How does a protein grip a patch where greasy side chains lie right beside charged ones? It has to cover the hydrocarbon without stranding the charges away from water or a partner. That was the problem posed by our target, the double-stranded RNA-binding (DRBM) domain of ribonuclease 3 from Phocaeicola vulgatus.

The target had this sequence: NFKSKLIEWSQKNRFEVTFELITQSHDQGYNPTFESEVLVEGISGGKGTGYSKKESQQMAARVALGKIKN

The binder, a nanobody, started as: EVQLVESGGGLVQPGGSLRLSCAASGFTVSSYIMSWVRQAPGKGLEWIGRISLIGNTLYNPSLESLVTISRDNSKNTLYLQMNSLRAEDTATYYCARSKEGIFSGGNFYYMDVWGQGTTVTVSS

This is the structural model for those sequences.
């Protein structure tokens, strides 16, 4: 669970993490899509998309986790 | 030009207190993770702690009861308050800026701007 891993990292380091919904598309003629951004103390950790808000947050968290090792 | 300048070091008696300052120029201190690090004579670098962009602090557990890091954004200055000083706290104290900001987690390898250091000697 990418979101849980990112939250664990943020708690260990005492960083504030928030997720924000960037877009929600209903005009594509198919299932709605969601784009979320994760912010670590206001700095973008990445964006992700999915067919639910929850999934888009998981994908955003995955991007942020990749930056921690870079 | 990006620069960090530490000050406030000197001779202090055991049990005493001292506040070190770190003045930054060429960048805004609240936009980066800022750390204090020390090096005792003949020893390696020892991380003391850091302050996050929003002001949350994290400390080396062995030093947590002795130190406090703070920041004054209006003066673009970082502080290290040290209390109950002991002979083993004799060291050169540095402030440093994290290279990759918040994602580096305070790793020495990821600190890109260092000050020249200020020396604290704890002796009776």
């Amino acid at each position: 669970n990418f979101k849980s891993k990112l939250i664990e990292w943020s708690q260990k380091n005492r960083f504030e993490v928030t997720f924000e919904l960037i877009t929600q598309s209903h005009d594509q003629g198919y299932n709605p899509t969601f784009e979320s951004e994760v912010l670590v103390e206001g700095i973008s950790g990445g964006k992700g998309t999915g067919y639910s808000k929850k999934e888009s947050q998981q994908m955003a968290a995955r991007v942020a986790l990749g930056k921690i090792k870079n | 030009e990006v620069q960090l300048v530490e000050s406030g070091g000197g001779l202090v008696q055991p049990g005493g207190s001292l506040r070190l300052s770190c003045a930054a120029s060429g960048f805004t201190v609240s936009s980066y993770i800022m750390s204090w690090v020390r090096q005792a004579p003949g020893k390696g670098l020892e991380w003391i702690g850091r302050i996050s962009l929003i002001g949350n602090t994290l400390y080396n557990p062995s030093l947590e009861s002795l130190v406090t890091i703070s920041r004054d954004n209006s003066k673009n200055t970082l502080y290290l308050q040290m209390n109950s000083l002991r002979a083993e706290d004799t060291a050169t104290y540095y402030c440093a800026r994290s290279k990759e900001g918040i994602f580096s987690g305070g790793n020495f390898y990821y600190m890109d701007v260092w000050g020249q250091g200020t020396t604290v000697t704890v002796s009776s």

Residues are numbered sequentially along each chain, without an antibody numbering scheme. Every structure and every effect on binding I describe was predicted by computation, not measured.

At the outset, the nanobody's CDR2 loop lay against target residues N13 to E16, E41 and I43, while CDR3 reached across strand residues V40 and G45 to K67 and I68 at the end of a helix. In each round, a script made replacements in the best design so far, which I'll call the current lead.

Round one tried I54->L/F103->A. In CDR2, I54 had rested on the target's E16 and E41, its backbone hydrogen-bonded to E41; in CDR3, F103 had covered target V40, G45, K67 and I68. The predicted effect was negative. No reliable structure emerged. Losing a large hydrophobic ring was a plausible cause, though the leucine may have contributed.

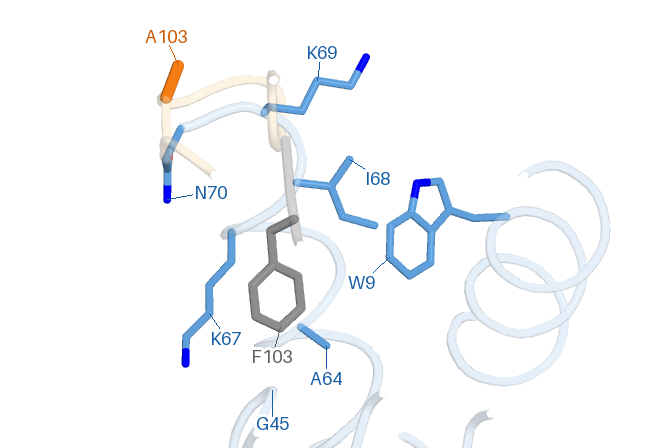
F103->A is overlaid on the earlier pose near target W9, G45, K67 and I68, with the old side chain gray, the new one orange and target residues blue. Dashes in these pictures mark polar contacts in a single prediction; the discussion ignores those that don't recur across predictions.

Round two, S52->Y, concerned a CDR2 serine that touched target F15 and hydrogen-bonded to E41. It was predicted to diminish binding. The tyrosine could not be placed with confidence, but its ring may have been too bulky for the space.

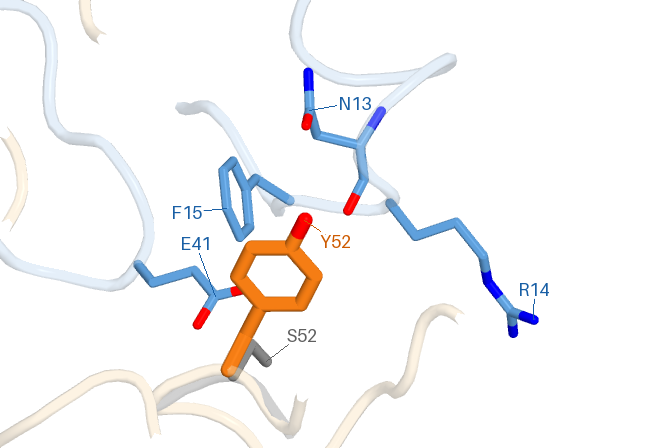
S52->Y is shown on the earlier pose beside target F15 and E41.

Next door, L53 leaned on target I43 and made a backbone hydrogen bond to E41. Round three tested L53->P, and predicted binding was essentially unchanged, so the starting design stayed. Proline has no backbone NH to donate, yet no net cost appeared, and the geometry was too uncertain to say why.

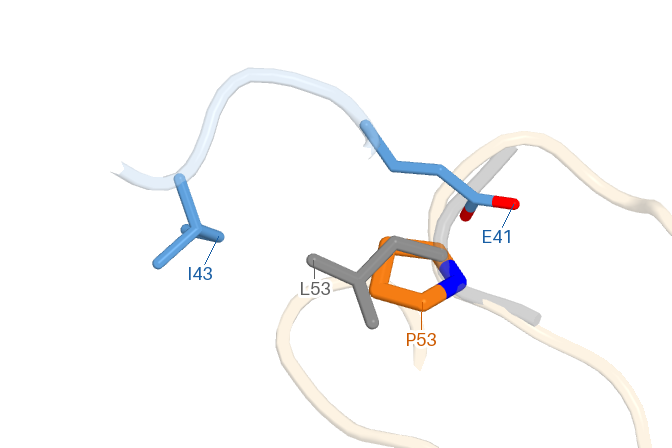
L53->P is laid onto the earlier pose with target E41 and I43.

Round four brought N56->R/L58->Q to CDR2, where N56 had hydrogen-bonded to the backbone of target R14 and L58 had lain against N13 and R14. The pair had a negative predicted effect. Without a trustworthy model, I can only suggest repulsion between arginines, the loss of leucine's packing, or both.

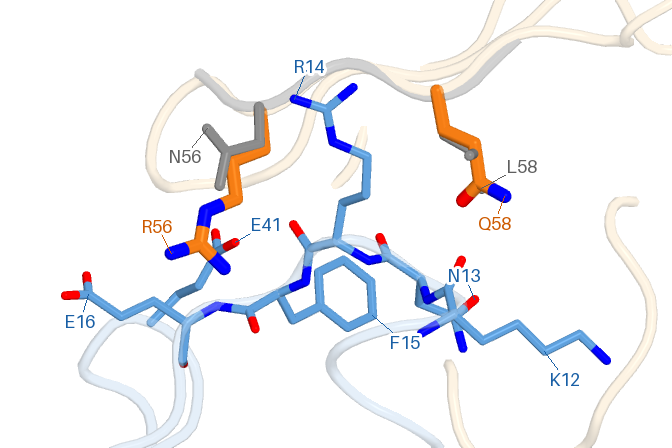
N56->R/L58->Q appears on the earlier pose near target N13, R14 and E16.

In round five came R50->N/F103->L. The binder's R50, in CDR2, had touched target F15 and bonded to the backbone of N13, while its F103 occupied the patch around target V40. Together these were predicted to diminish binding, and the complex was poorly defined. Both side chains became smaller, so either might have fallen short of its partners.

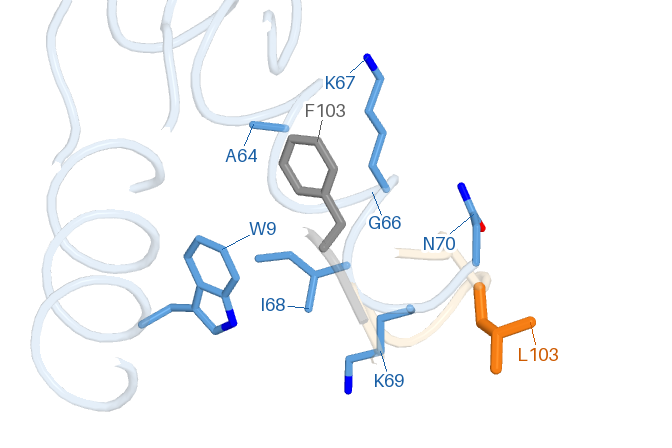
F103->L is superimposed on the earlier pose among target W9, A64, K67 and I68.

Round six combined L53->P/I102->V. The leucine had contacted target E41 and I43, and I102, in CDR3, had sat against target F15, V40 and E41. The predicted effect was strongly positive, and this became the current lead.

P53 kept the contact with target I43, but V102 now lay against target K69. The binder's F103 reached target W9 and formed backbone-to-backbone hydrogen bonds with K67 and K69. Elsewhere, binder I33 met target I43 and R50 bonded to the backbone of target R14, although I54 lost its backbone bond. Since proline alone had been neutral, the valine seemed to matter, by itself or with the proline, perhaps by letting CDR3 settle differently.

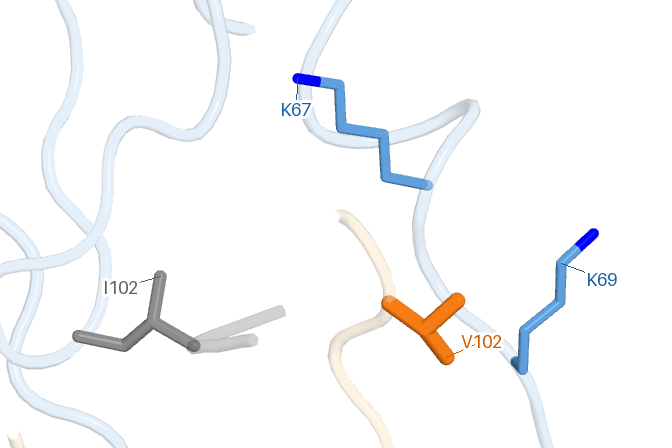
I102->V is shown with the old binder laid onto the new pose, beside target K67 and K69.

Round seven introduced I54->M/G101->R. I54 had been touching target E41, and G101, in CDR3, only grazed K67. This was predicted to diminish binding sharply, and it gave no dependable structure. An arginine near the target's lysines could have been repelled, but the methionine's share remained unknown.

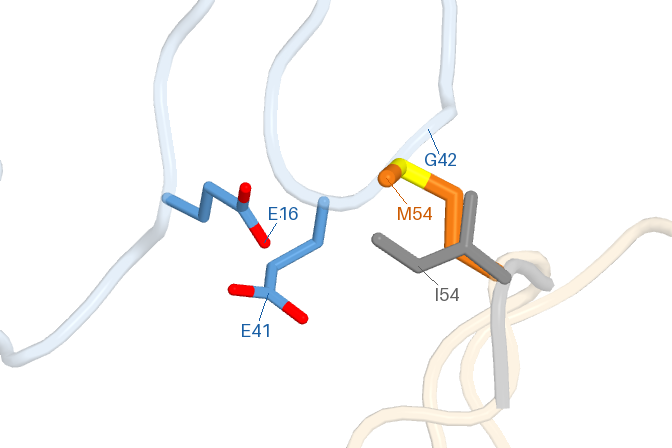
I54->M is drawn on the earlier pose with target E16, E41 and G42.

Round eight moved to CDR1 with Y32->M, at a tyrosine that had no lasting contact with the target. The predicted effect was strongly negative. Contacts did not explain this, and the variant's placement was uncertain; possibly the ring supported the nanobody's own loops.

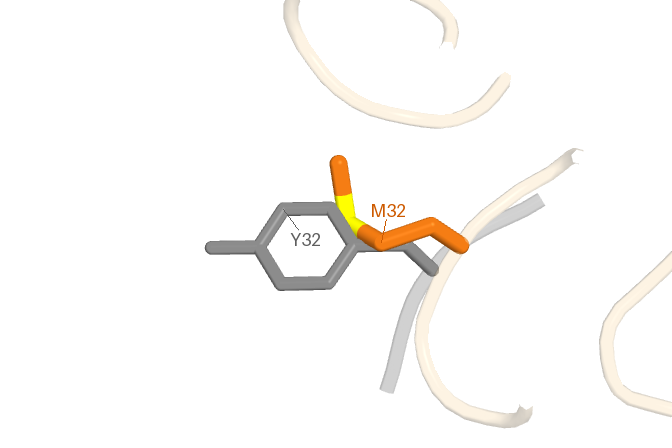
Y32->M is shown with no target residue close enough to draw.

In CDR3, Y110 rested on the target's K69 and N70. Round nine made it Y110->D, which was predicted to diminish binding greatly. No convincing arrangement was found. An acid near a lysine sounds attractive, but much of lysine is hydrocarbon, and a broad ring probably covered that better than a short carboxylate could.

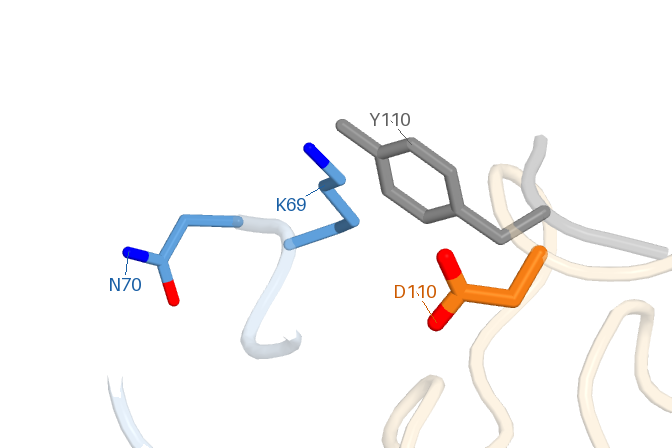
Y110->D is overlaid on the earlier pose next to target K69 and N70.

Round ten tried S104->G/Y110->D, changing that same tyrosine along with a CDR3 serine that brushed target F15 and K69. The predicted effect was negative, and the current lead stood. D110 held no steady contact, G104 only skimmed target K69, and binder V102 shifted from that lysine to target V40. Lost packing around K69 was a likely cause.

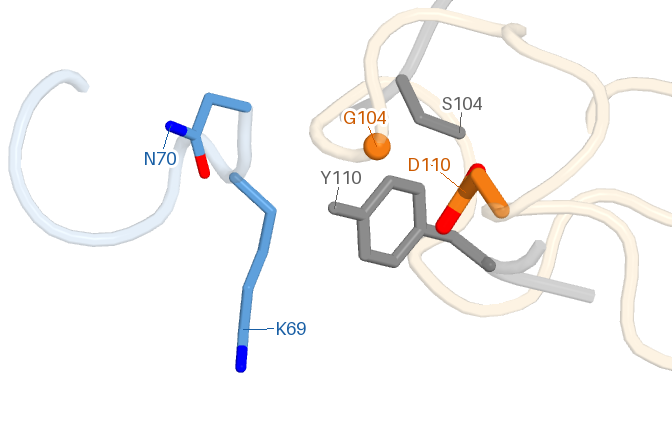
S104->G/Y110->D is shown with target K69 and N70.

Round eleven was F103->W. The phenylalanine had been nestled among target W9, V40, I43, G45 and K67, with backbone bonds to K67 and K69. Predicted binding hardly moved, and the replacement was not kept. Tryptophan added target A64 and I68 but gave up I43 and the backbone bond to K67, so gains and losses may have cancelled.

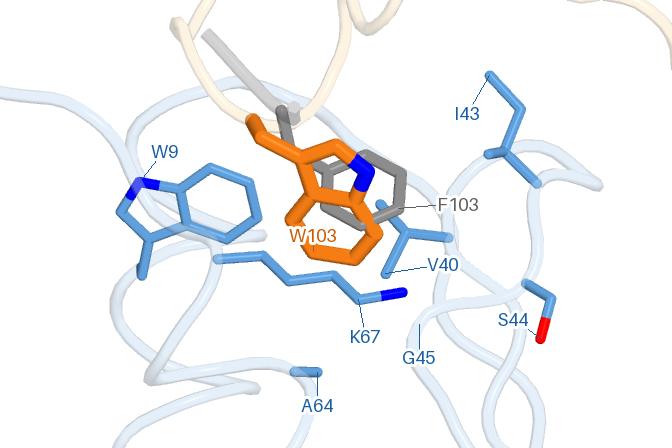
F103->W is shown among target W9, V40, I43, A64 and K67.

For round twelve, Y109->L altered a CDR3 residue in only glancing contact with target N70. A large negative effect was predicted, with no reliable model of the complex. So faint a contact could hardly account for it; the tyrosine may instead have helped shape CDR3.

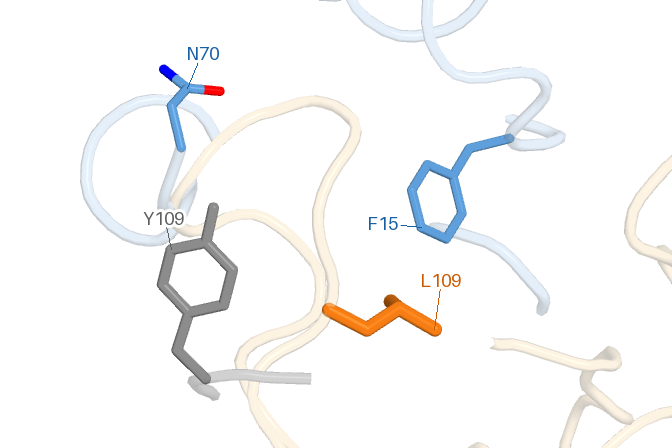
Y109->L is placed on the earlier pose near target F15 and N70.

Round thirteen paired F103->Y/G105->V in CDR3. F103 had sat between target W9, V40 and K67, while G105 scarcely reached F15. The combination was predicted to boost binding and became the current lead. V105 now pressed against target N13 and F15, while Y103 kept its backbone bonds and traded target I43 and G45 for F15, A64 and I68. Added packing probably helped, but this round alone could not apportion the credit.

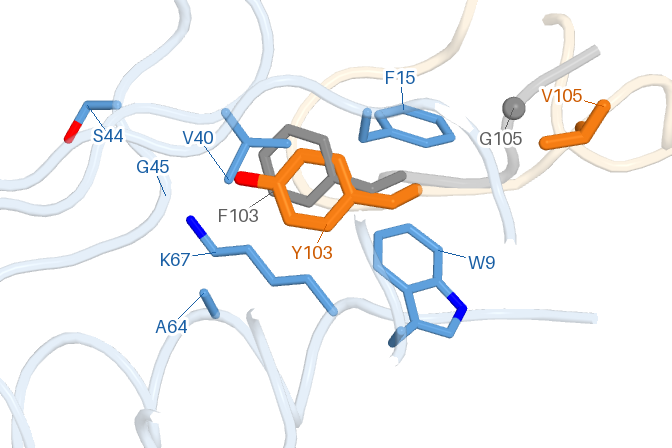
F103->Y/G105->V is shown with target W9, F15, V40, A64 and K67.

Round fourteen, Y103->F, removed the hydroxyl from the ring lying against target W9, F15, V40, A64, K67 and I68. The predicted effect was positive, giving a new current lead. Phenylalanine regained target I43 and G45, and this largely nonpolar hollow apparently preferred a plain ring. The design now differed from that of round six only by V105, which identified the valine as the source of the previous gain.

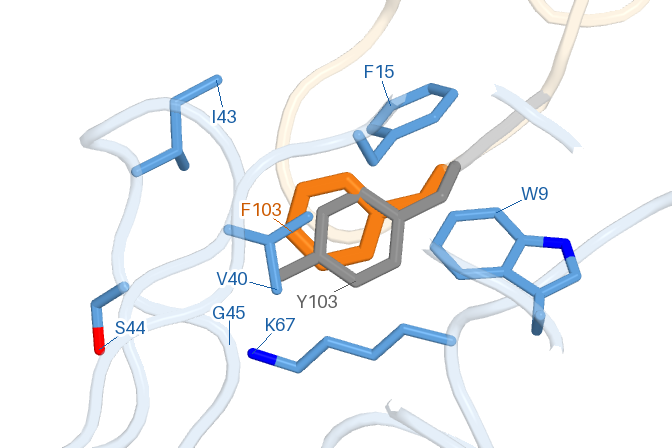
Y103->F is shown amid target W9, V40, I43, G45 and K67.

Round fifteen returned to CDR2 with S52->D, where the serine touched and hydrogen-bonded to target E41. This was predicted to diminish binding severely. The new contacts could not be established, but aspartate would put a negative charge beside a glutamate and remove a hydrogen-bond donor. Taken with the earlier tyrosine, this suggested a need for something small and neutral.

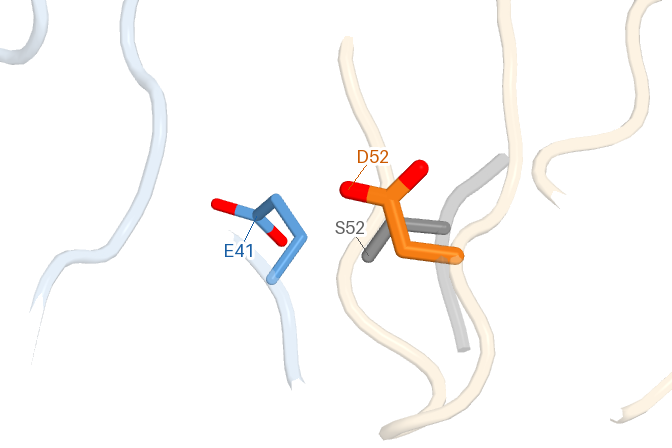
S52->D is shown beside target E41.

In round sixteen, G101->N gave a side chain to the CDR3 glycine that grazed target K67. The replacement was predicted to boost binding and was carried forward. N101 hydrogen-bonded to that lysine, and the likely benefit was a neutral polar partner for a residue the glycine had hardly engaged.

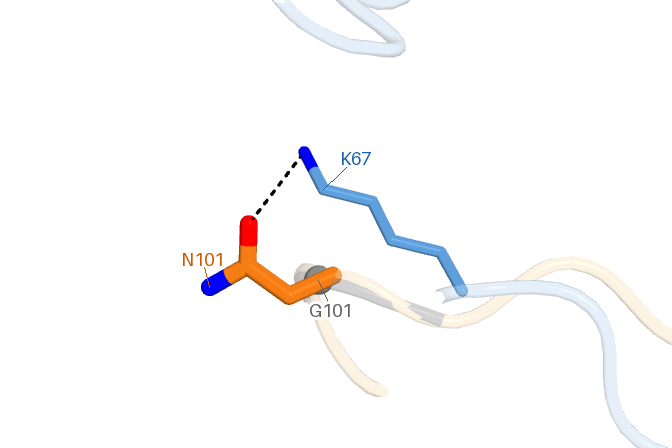
G101->N is shown next to target K67.

Round seventeen tested F103->W in this newer background, where the phenylalanine contacted target W9, V40, I43, G45 and K67. Here the predicted effect was negative. Tryptophan again lost I43 and the backbone bond to K67, and now the bonds from binder N101 to target K67 and binder N107 to the backbone of target N70 went too. The larger ring seemingly had more to disturb.

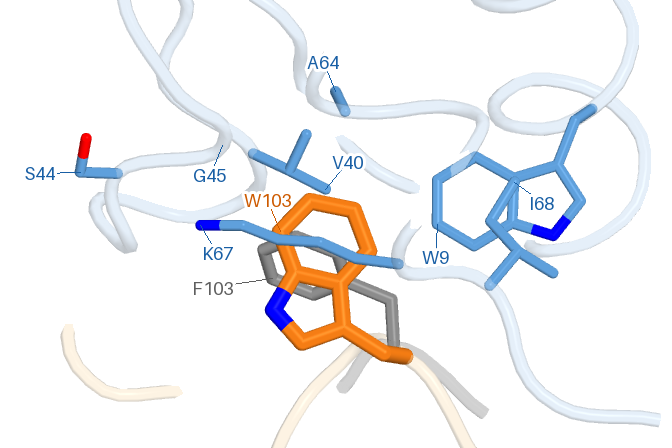
F103->W is shown against target W9, V40, A64, K67 and I68.

Round eighteen applied V102->K to the CDR3 valine resting on target K69. The predicted effect was heavily negative. K102 only brushed target G66, K67 and N70, while binder S104 and Y110 came off K69 and F103 lost its backbone bond there. Repulsion from the target's lysines may have pushed the loop away.

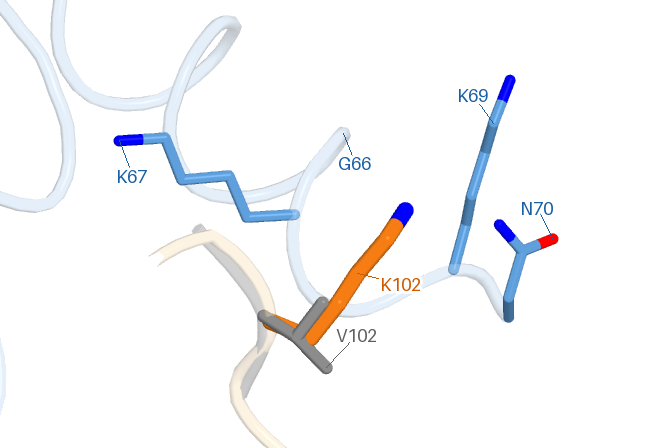
V102->K is shown near target G66, K67, K69 and N70.

Round nineteen joined I54->L/Y110->D. The isoleucine had lain on target E16 and E41, the tyrosine on K69. The pair was predicted to diminish binding greatly and was dropped. L54 kept its partners and added a backbone bond to E41, whereas D110 had no stable contact, and binder I33 and P53 left target I43. Aspartate was the likelier culprit, given its earlier showing alone, though leucine was never tested separately.

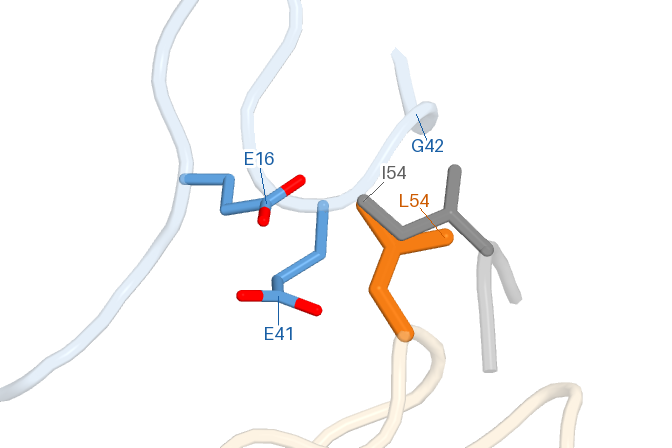
I54->L is shown with target E16, E41 and G42.

The best design overall was therefore that of round sixteen, carrying L53->P/G101->N/I102->V/G105->V. Its interface was confidently modelled, and its predicted binding was far better than the start's.

Its sequence was: EVQLVESGGGLVQPGGSLRLSCAASGFTVSSYIMSWVRQAPGKGLEWIGRISPIGNTLYNPSLESLVTISRDNSKNTLYLQMNSLRAEDTATYYCARSKENVFSVGNFYYMDVWGQGTTVTVSS

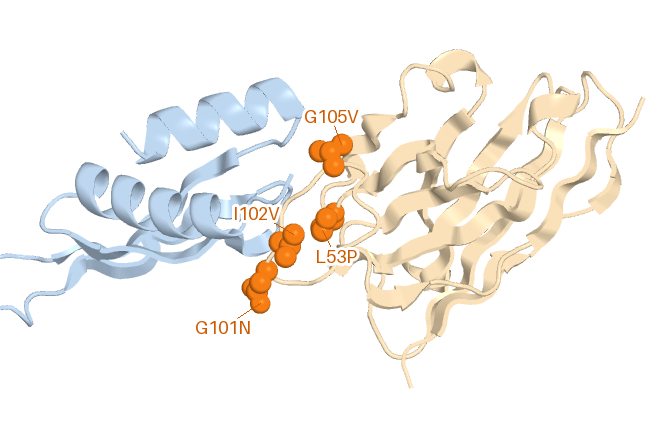
The whole final complex is shown with the target pale blue, the binder pale orange and side chains that differ from the start as orange spheres.

So what did this target want from a binder? The predictions favored a CDR3 with phenylalanine at 103, its ring among target W9, V40, I43 and G45 and its backbone paired with K67 and K69. Around it, they favored valine at 105 against target N13 and F15, asparagine at 101 to bond with K67, and valine at 102 and tyrosine at 110 along K69. In CDR2, they favored a small hydrogen-bond donor at 52 facing target E41, with proline accepted at 53 and isoleucine retained at 54.

They argued against putting like charges together, as with aspartate at binder position 52 or lysine at 102, and against bulk at 52. Tyrosine and tryptophan at 103 offered no advantage and could cost predicted binding. They also favored keeping the binder's tyrosines at 32, 109 and 110, even though the first two made little or no contact with the target.